Side-chain swaps in a minibinder against an HPt domain-containing protein

The target was an HPt (histidine phosphotransfer) domain-containing protein from Gammaproteobacteria, possibly a single domain of a larger protein. Its site consisted mostly of helical surface, along with a short loop.

Target sequence: MTENNAAAFDKNAFNTLLGSDDASSLSPLFDRALESLTQFVNADNFDYSQLEFDAHKLKTTCTQLGVKRLANVFLSLEHAAAQGDAARCDALIRMLKSEFAQIQDSLRRHSELLMREAKPSS

Starting binder, 66 residues: SEAEAVKFLIEILREFLSLEGIDFDKAFGPLRAKIKDGAEFYRSVLKSLSKEKRKKFYKYLEKYLG

In silico complex, binder last:
């Protein structure tokens, strides 16, 4: 664990992709994307009949949020679900939970930063 | 991928503009023919909108990210 391994979350990706640097527009979008990812990863049960669709959607969400490692795991999950490989799906879900836990605080802090920047000045 | 994420945003933008009374293909078909890169096209369409319509679009987008 060294000082140069911090690139798991690209905080500029969301602004660039959405075409805005206005925190009042970005804050609710970032928060909703983070909530959607959090709800999926923290779920106790998964609907395997929807798993390919859900993984595809959350792969896109992760790309938007700037968390490419998670996006790649969701891509693998999408492929495993398409193949009906339940054991691999279960392994990839465990990996998603572990990977998300490592970056969750960074994402939350960024959401809070955008929220503060969105406040009107008086 | 970034290309897939941009395609998603363009689809939502088309839907939003239709609800705003704008025929996307008629209004932006010529621009799409000139700009091959999806991200550049998306940003160019956004720049052509009023500030108020851009804010409405970002508000509309909230339901697709949550």
């Amino acid at each position: 664990m060294t000082e140069n391994n911090a690139a798991a979350f690209d905080k500029n990706a969301f602004n660039t992709l959405l075409g805005s640097d206005d925190a009042s527009s970005l804050s609710p979008l970032f928060d909703r994307a983070l909530e959607s990812l959090t709800q999926f990863v923290n779920a106790d049960n998964f609907d395997y009949s929807q798993l390919e669709f859900d993984a595809h959607k959350l792969k896109t969400t992760c790309t938007q949020l700037g968390v490419k490692r998670l996006a790649n795991v969701f891509l693998s999950l999408e492929h495993a679900a398409a193949q009906g490989d339940a054991a691999r799906c279960d392994a990839l879900i465990r990996m998603l939970k572990s990977e998300f836990a490592q970056i969750q605080d960074s994402l939350r802090r960024h959401s809070e930063l955008l929220m503060r920047e969105a406040k009107p000045s008086s | 991928s970034e290309a897939e994420a941009v395609k998603f945003l363009i689809e939502i933008l088309r839907e939003f503009l239709s609800l705003e009374g704008i025929d996307f293909d008629k209004a932006f078909g010529p621009l799409r023919a000139k700009i091959k890169d999806g991200a550049e096209f998306y940003r160019s369409v956004l720049k052509s909108l009023s500030k108020e319509k851009r804010k409405k679009f970002y508000k509309y987008l909230e339901k697709y990210l949550g």

All structures and effects on binding described here came from a computational model, not from laboratory tests. Each variant made one swap in the working design, meaning the best binder up to that point.

Variant 1. Following A5H, the binder was predicted to bind the target less tightly. Neither the start nor this variant could be placed reliably on the target, so no contacts explained why the larger histidine did worse in binder helix 1. Ala5 stayed.

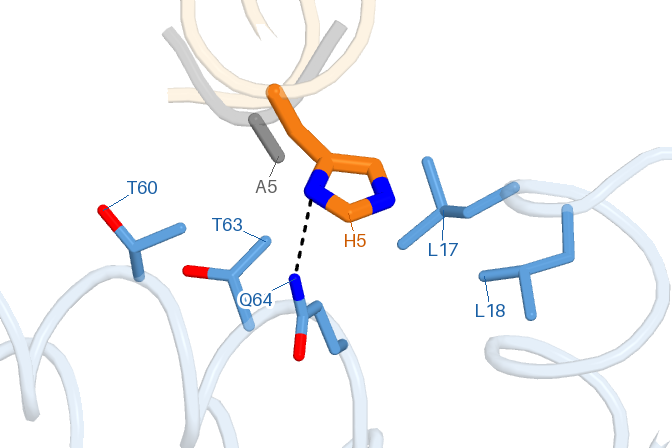
A5H near target Leu17, Leu18, Thr63 and Gln64, with the old side chain gray, the new one orange and target residues blue. Throughout, dashed lines are the polar contacts of just the one model drawn; a bond that most other predictions lack is treated as absent in the text.

Variant 2. The model said E2D left the strength of the interface about the same. The swap shortened a helix 1 side chain while keeping its negative charge. Asp2 grazed target Thr63, but the start offered no dependable contacts for comparison. The swap was not kept.

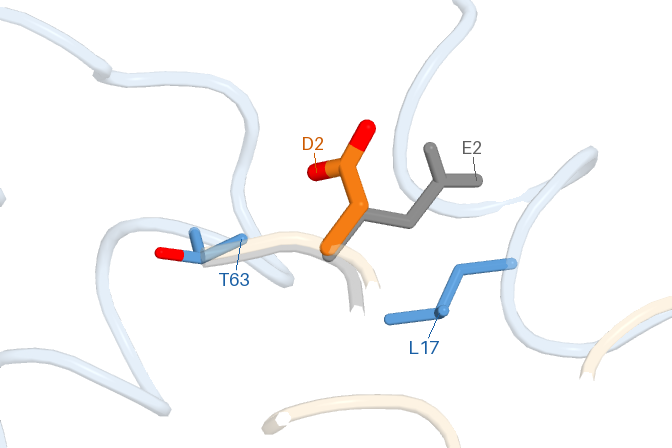
E2D with target Leu17 and Thr63.

Variant 3. With Y58I introduced, the predicted affinity fell. A branched aliphatic side chain replaced an aromatic ring and its hydroxyl in binder helix 4. Both complexes were too uncertain to show which feature mattered, and the start remained the working design.

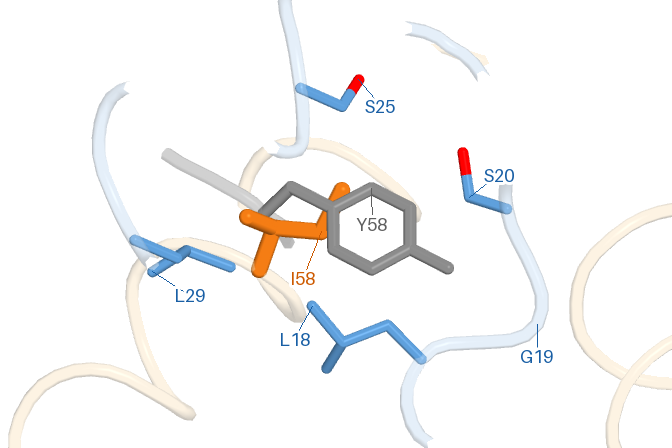
Y58I with target Leu18, Gly19, Ser20, Ser25 and Leu29.

Variant 4. Following A39H, the binder was expected to bind more tightly. Its placement, uncertain with alanine, was now defined: His39, in helix 3, lay against target Thr16 and Leu17 and hydrogen-bonded to their backbone. Histidine combines a flat packing surface with polar nitrogens, which probably provided an anchor that a methyl group could not. This became the working design.

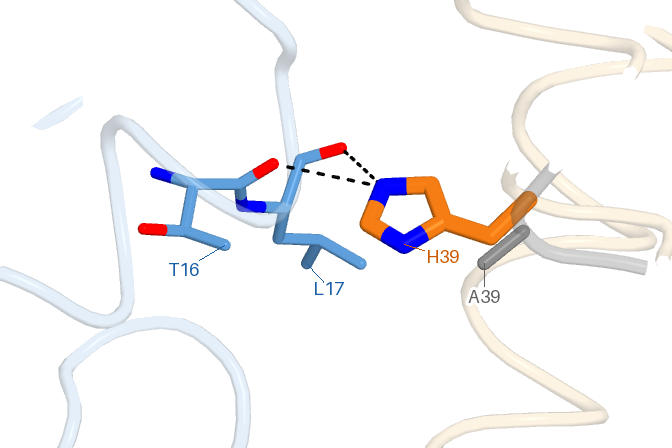
A39H with target Thr16 and Leu17.

Variant 5. The model indicated that Y42F weakened the interface. Tyr42, in binder helix 3, had rested against target Leu18 and hydrogen-bonded to its backbone. Phenylalanine preserved the packing but lacked the hydroxyl, making the lost bond the likely cause. Tyr42 was retained.

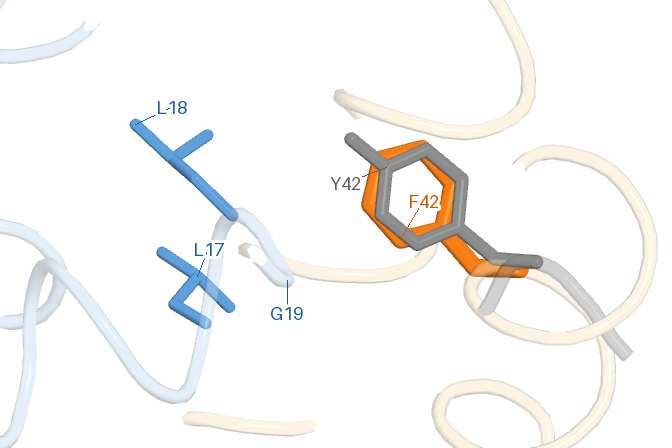
Y42F with target Leu17, Leu18 and Gly19.

Variant 6. With R43N introduced, the computed affinity rose. Arg43, in binder helix 3, had hydrogen-bonded to the backbone of target Thr16, whereas Asn43 only brushed target Gly19. These contacts did not explain the gain, though a shorter, neutral side chain may have been easier to accommodate. The working design now carried A39H+R43N.

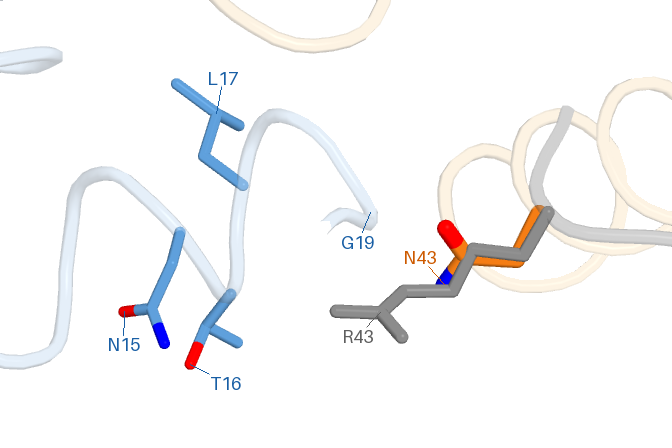
R43N with target Asn15, Thr16, Leu17 and Gly19.

Variant 7. Following L9R, the binder was predicted to bind far less tightly. Leu9, in binder helix 1, had packed against target Leu17, and with arginine the model found no convincing arrangement of the complex. Burying a charge against a leucine is costly, which plausibly accounted for the loss. The swap was dropped.

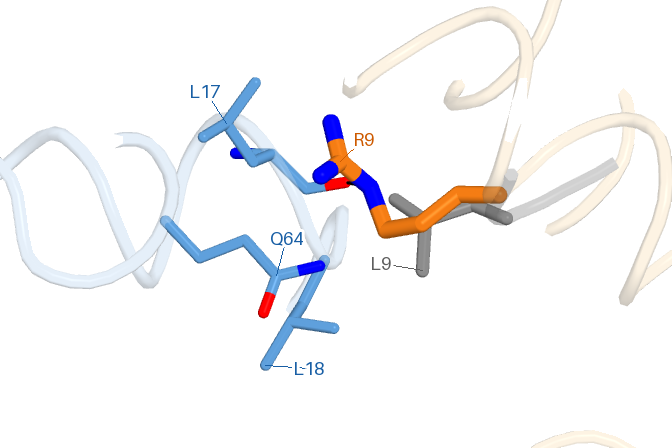
L9R with target Leu17, Leu18 and Gln64.

Variant 8. According to the model, G66E left the interface about as strong as before. Gly66, at the end of the binder's terminal loop, had made glancing contact with target Arg32, Ala33, Ser36 and Lys57. Glu66 skimmed all of these but Ala33 and formed no salt bridge with either basic residue. The working design kept glycine.

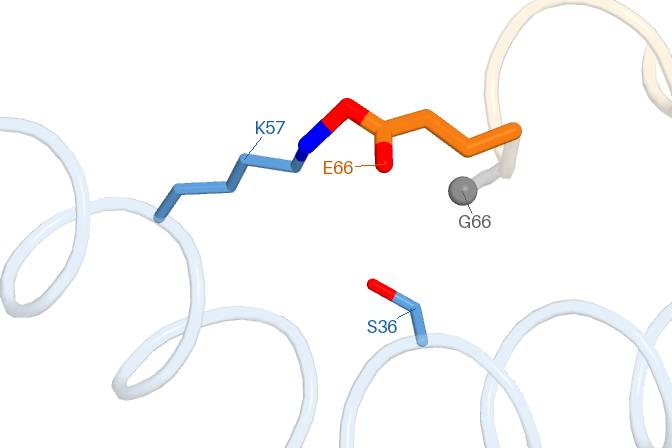
G66E with target Ser36 and Lys57, the old binder laid onto the new pose.

Variant 9. With G66L introduced, the modelled affinity dropped. Glycine's light contacts gave way to a hydrogen bond between the Leu66 backbone and target Thr61. That alone did not explain the decline. Since glutamate had been tolerated, the mostly polar surroundings may have suited a greasy side chain poorly. Gly66 again stayed.

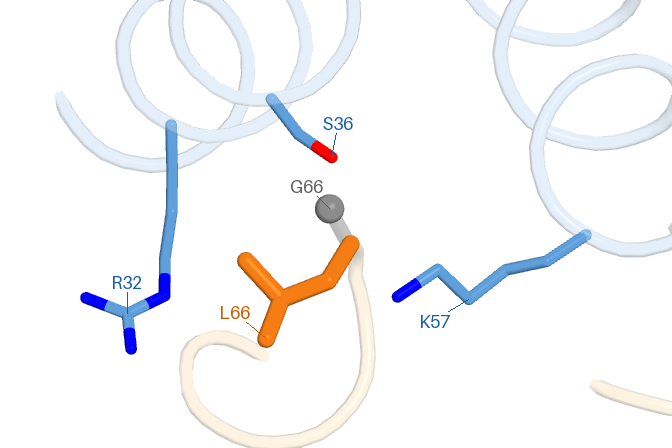
G66L with target Arg32, Ser36 and Lys57.

Variant 10. Following A5S, tighter binding was predicted. Binder Ser5 preserved alanine's packing against target Leu17 and added a hydrogen bond to target Gln64. Binder Glu2 also gained a salt bridge with target Lys68. Given histidine's earlier result, this helix 1 position seemed to accept polarity in a small side chain. The working design became A5S+A39H+R43N.

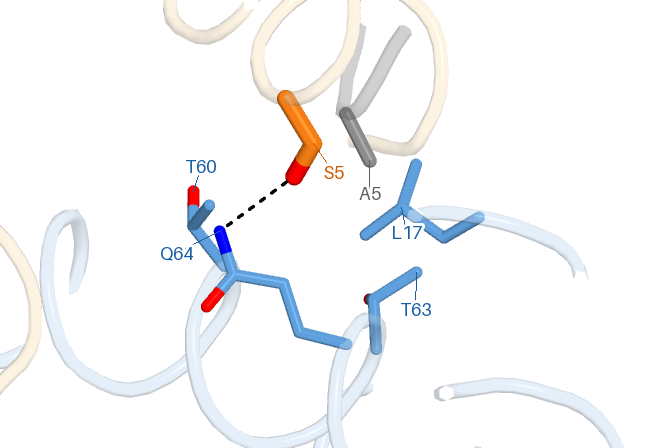
A5S with target Leu17, Thr60, Thr63 and Gln64.

Variant 11. The model said Y42A greatly weakened the interface. Alanine removed both the ring that had covered target Leu18 and the hydroxyl that had reached its backbone, and the binder could no longer be positioned reliably. Tyr42 appeared to be a main anchor and was kept.

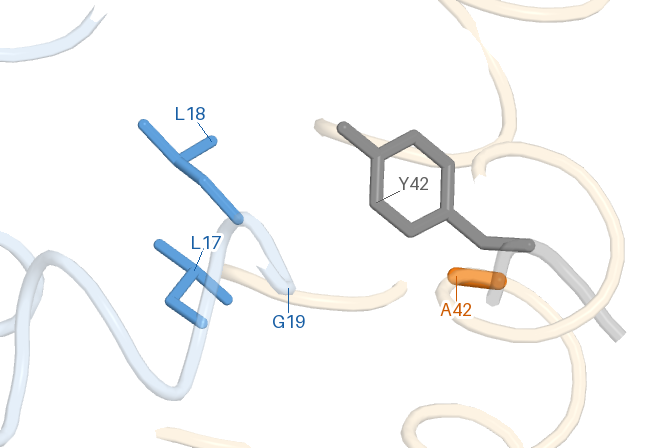
Y42A with target Leu17, Leu18 and Gly19.

Variant 12. With L9E introduced, the predicted affinity fell sharply. Binder Leu9 by now nestled against both Leu17 and Leu18 of the target, while the glutamate variant had no trustworthy placement. Charges of either sign had fared badly here, suggesting a need for a nonpolar side chain. Leu9 remained.

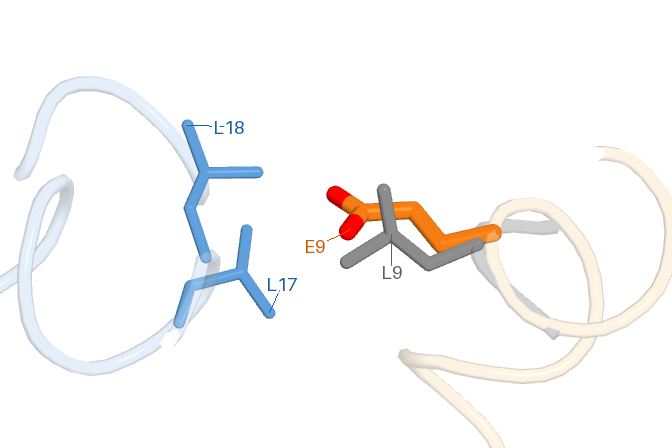
L9E with target Leu17 and Leu18, the variant laid onto the earlier design's pose.

Variant 13. Following Y42F, now made in the newer working design, the binder was expected to bind far less tightly. Phe42 again packed against target Leu18 without the backbone hydrogen bond. This time binder Glu2 also lost its salt bridge to target Lys68, and binder Tyr58 its bond to the backbone of target Gly19. The hydroxyl may therefore have helped align the wider interface, and tyrosine stayed.

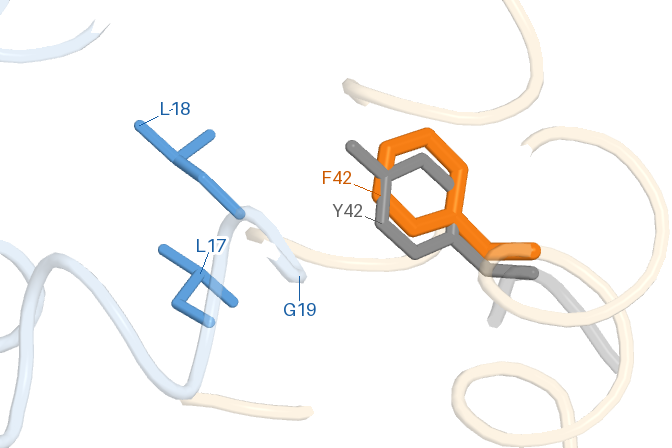
Y42F beside target Leu17, Leu18 and Gly19.

Variant 14. In the model, Y58H severely weakened the interface. Binder Tyr58 had hydrogen-bonded to the backbone of target Leu18 and Gly19 while lying against Leu18, Ser20, Ser25 and Leu29. With histidine, the binder's position became uncertain. Presumably neither this smaller ring nor the earlier isoleucine could match tyrosine's broad surface and far-reaching hydroxyl. The swap was discarded.

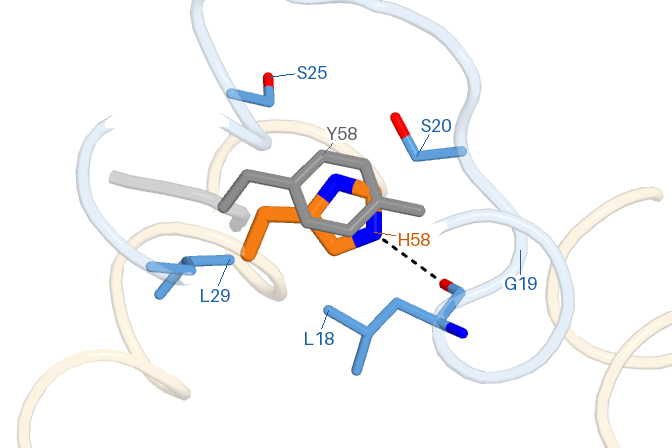
Y58H with target Leu18, Gly19, Ser20, Ser25 and Leu29.

Variant 15. With L65I introduced, the computed affinity increased. In the binder's terminal loop, Leu65 had packed against target Leu29, and Ile65 reached target Ala33 as well. Its different branching probably fitted this nonpolar patch better. The gain came despite the loss of the salt bridge between binder Glu2 and target Lys68, and L65I joined the working design.

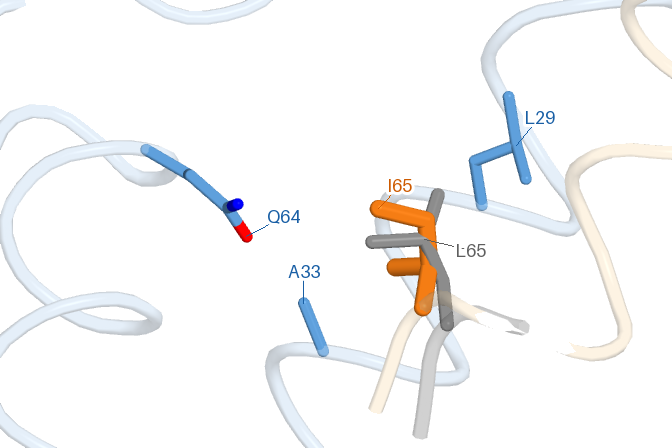
L65I with target Leu29, Ala33 and Gln64.

Variant 16. Following L46Y, much weaker binding was predicted. Leu46, in binder helix 3, had only just reached target Leu18 and Gly19, whereas Tyr46 pressed against target Ser20. Meanwhile binder Tyr58 lost its bond to the target Gly19 backbone, and binder Glu62 its packing against target Pro28. The bulkier ring may have pushed helix 4 out of position. Leu46 was kept.

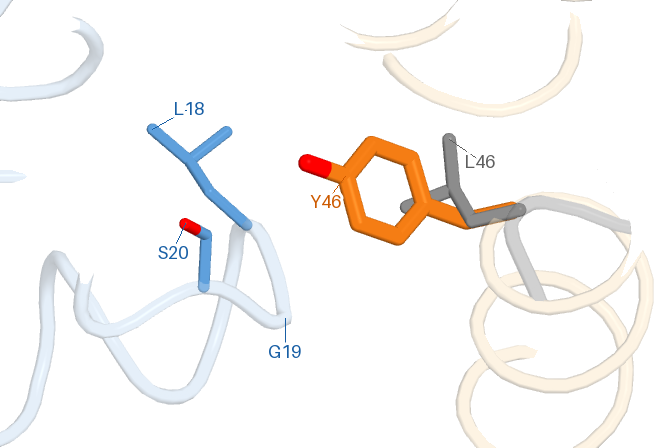
L46Y with target Leu18, Gly19 and Ser20.

The best design overall was variant 15, carrying A5S+A39H+R43N+L65I. It ranked far above the start, and its interface was predicted with confidence.

Final binder: SEAESVKFLIEILREFLSLEGIDFDKAFGPLRAKIKDGHEFYNSVLKSLSKEKRKKFYKYLEKYIG

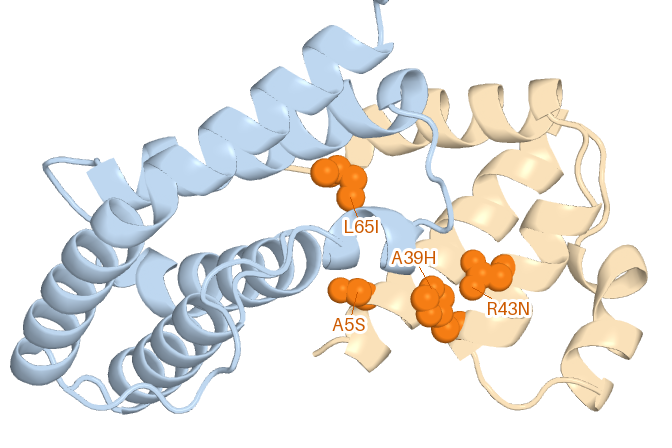
The final complex, with the target pale blue, the binder pale orange and the side chains that differ from the start as orange spheres.

The predictions favored a binder that covered the target's Leu17, Leu18 and Leu29 while hydrogen-bonding to its backbone from Thr16 to Gly19. Rings bearing polar groups did both jobs: histidine at binder position 39 and tyrosines at 42 and 58. Around them, the model preferred nonpolar leucine at 9, isoleucine at 65, asparagine over arginine at 43, and a small residue at 5. Serine did best there, although its bond to target Gln64 was absent from the final complex. Binder Leu61 and Glu62, neither of them varied, also lay against target Leu29, with Glu62 packing against target Pro28 and Arg32 and forming a salt bridge to the latter.

The changes to avoid, by these predictions, were a charge at binder position 9, larger rings at 5 or 46, leucine at 66, and replacement of the tyrosine at 42 or 58. At 42, even removing the hydroxyl alone was costly.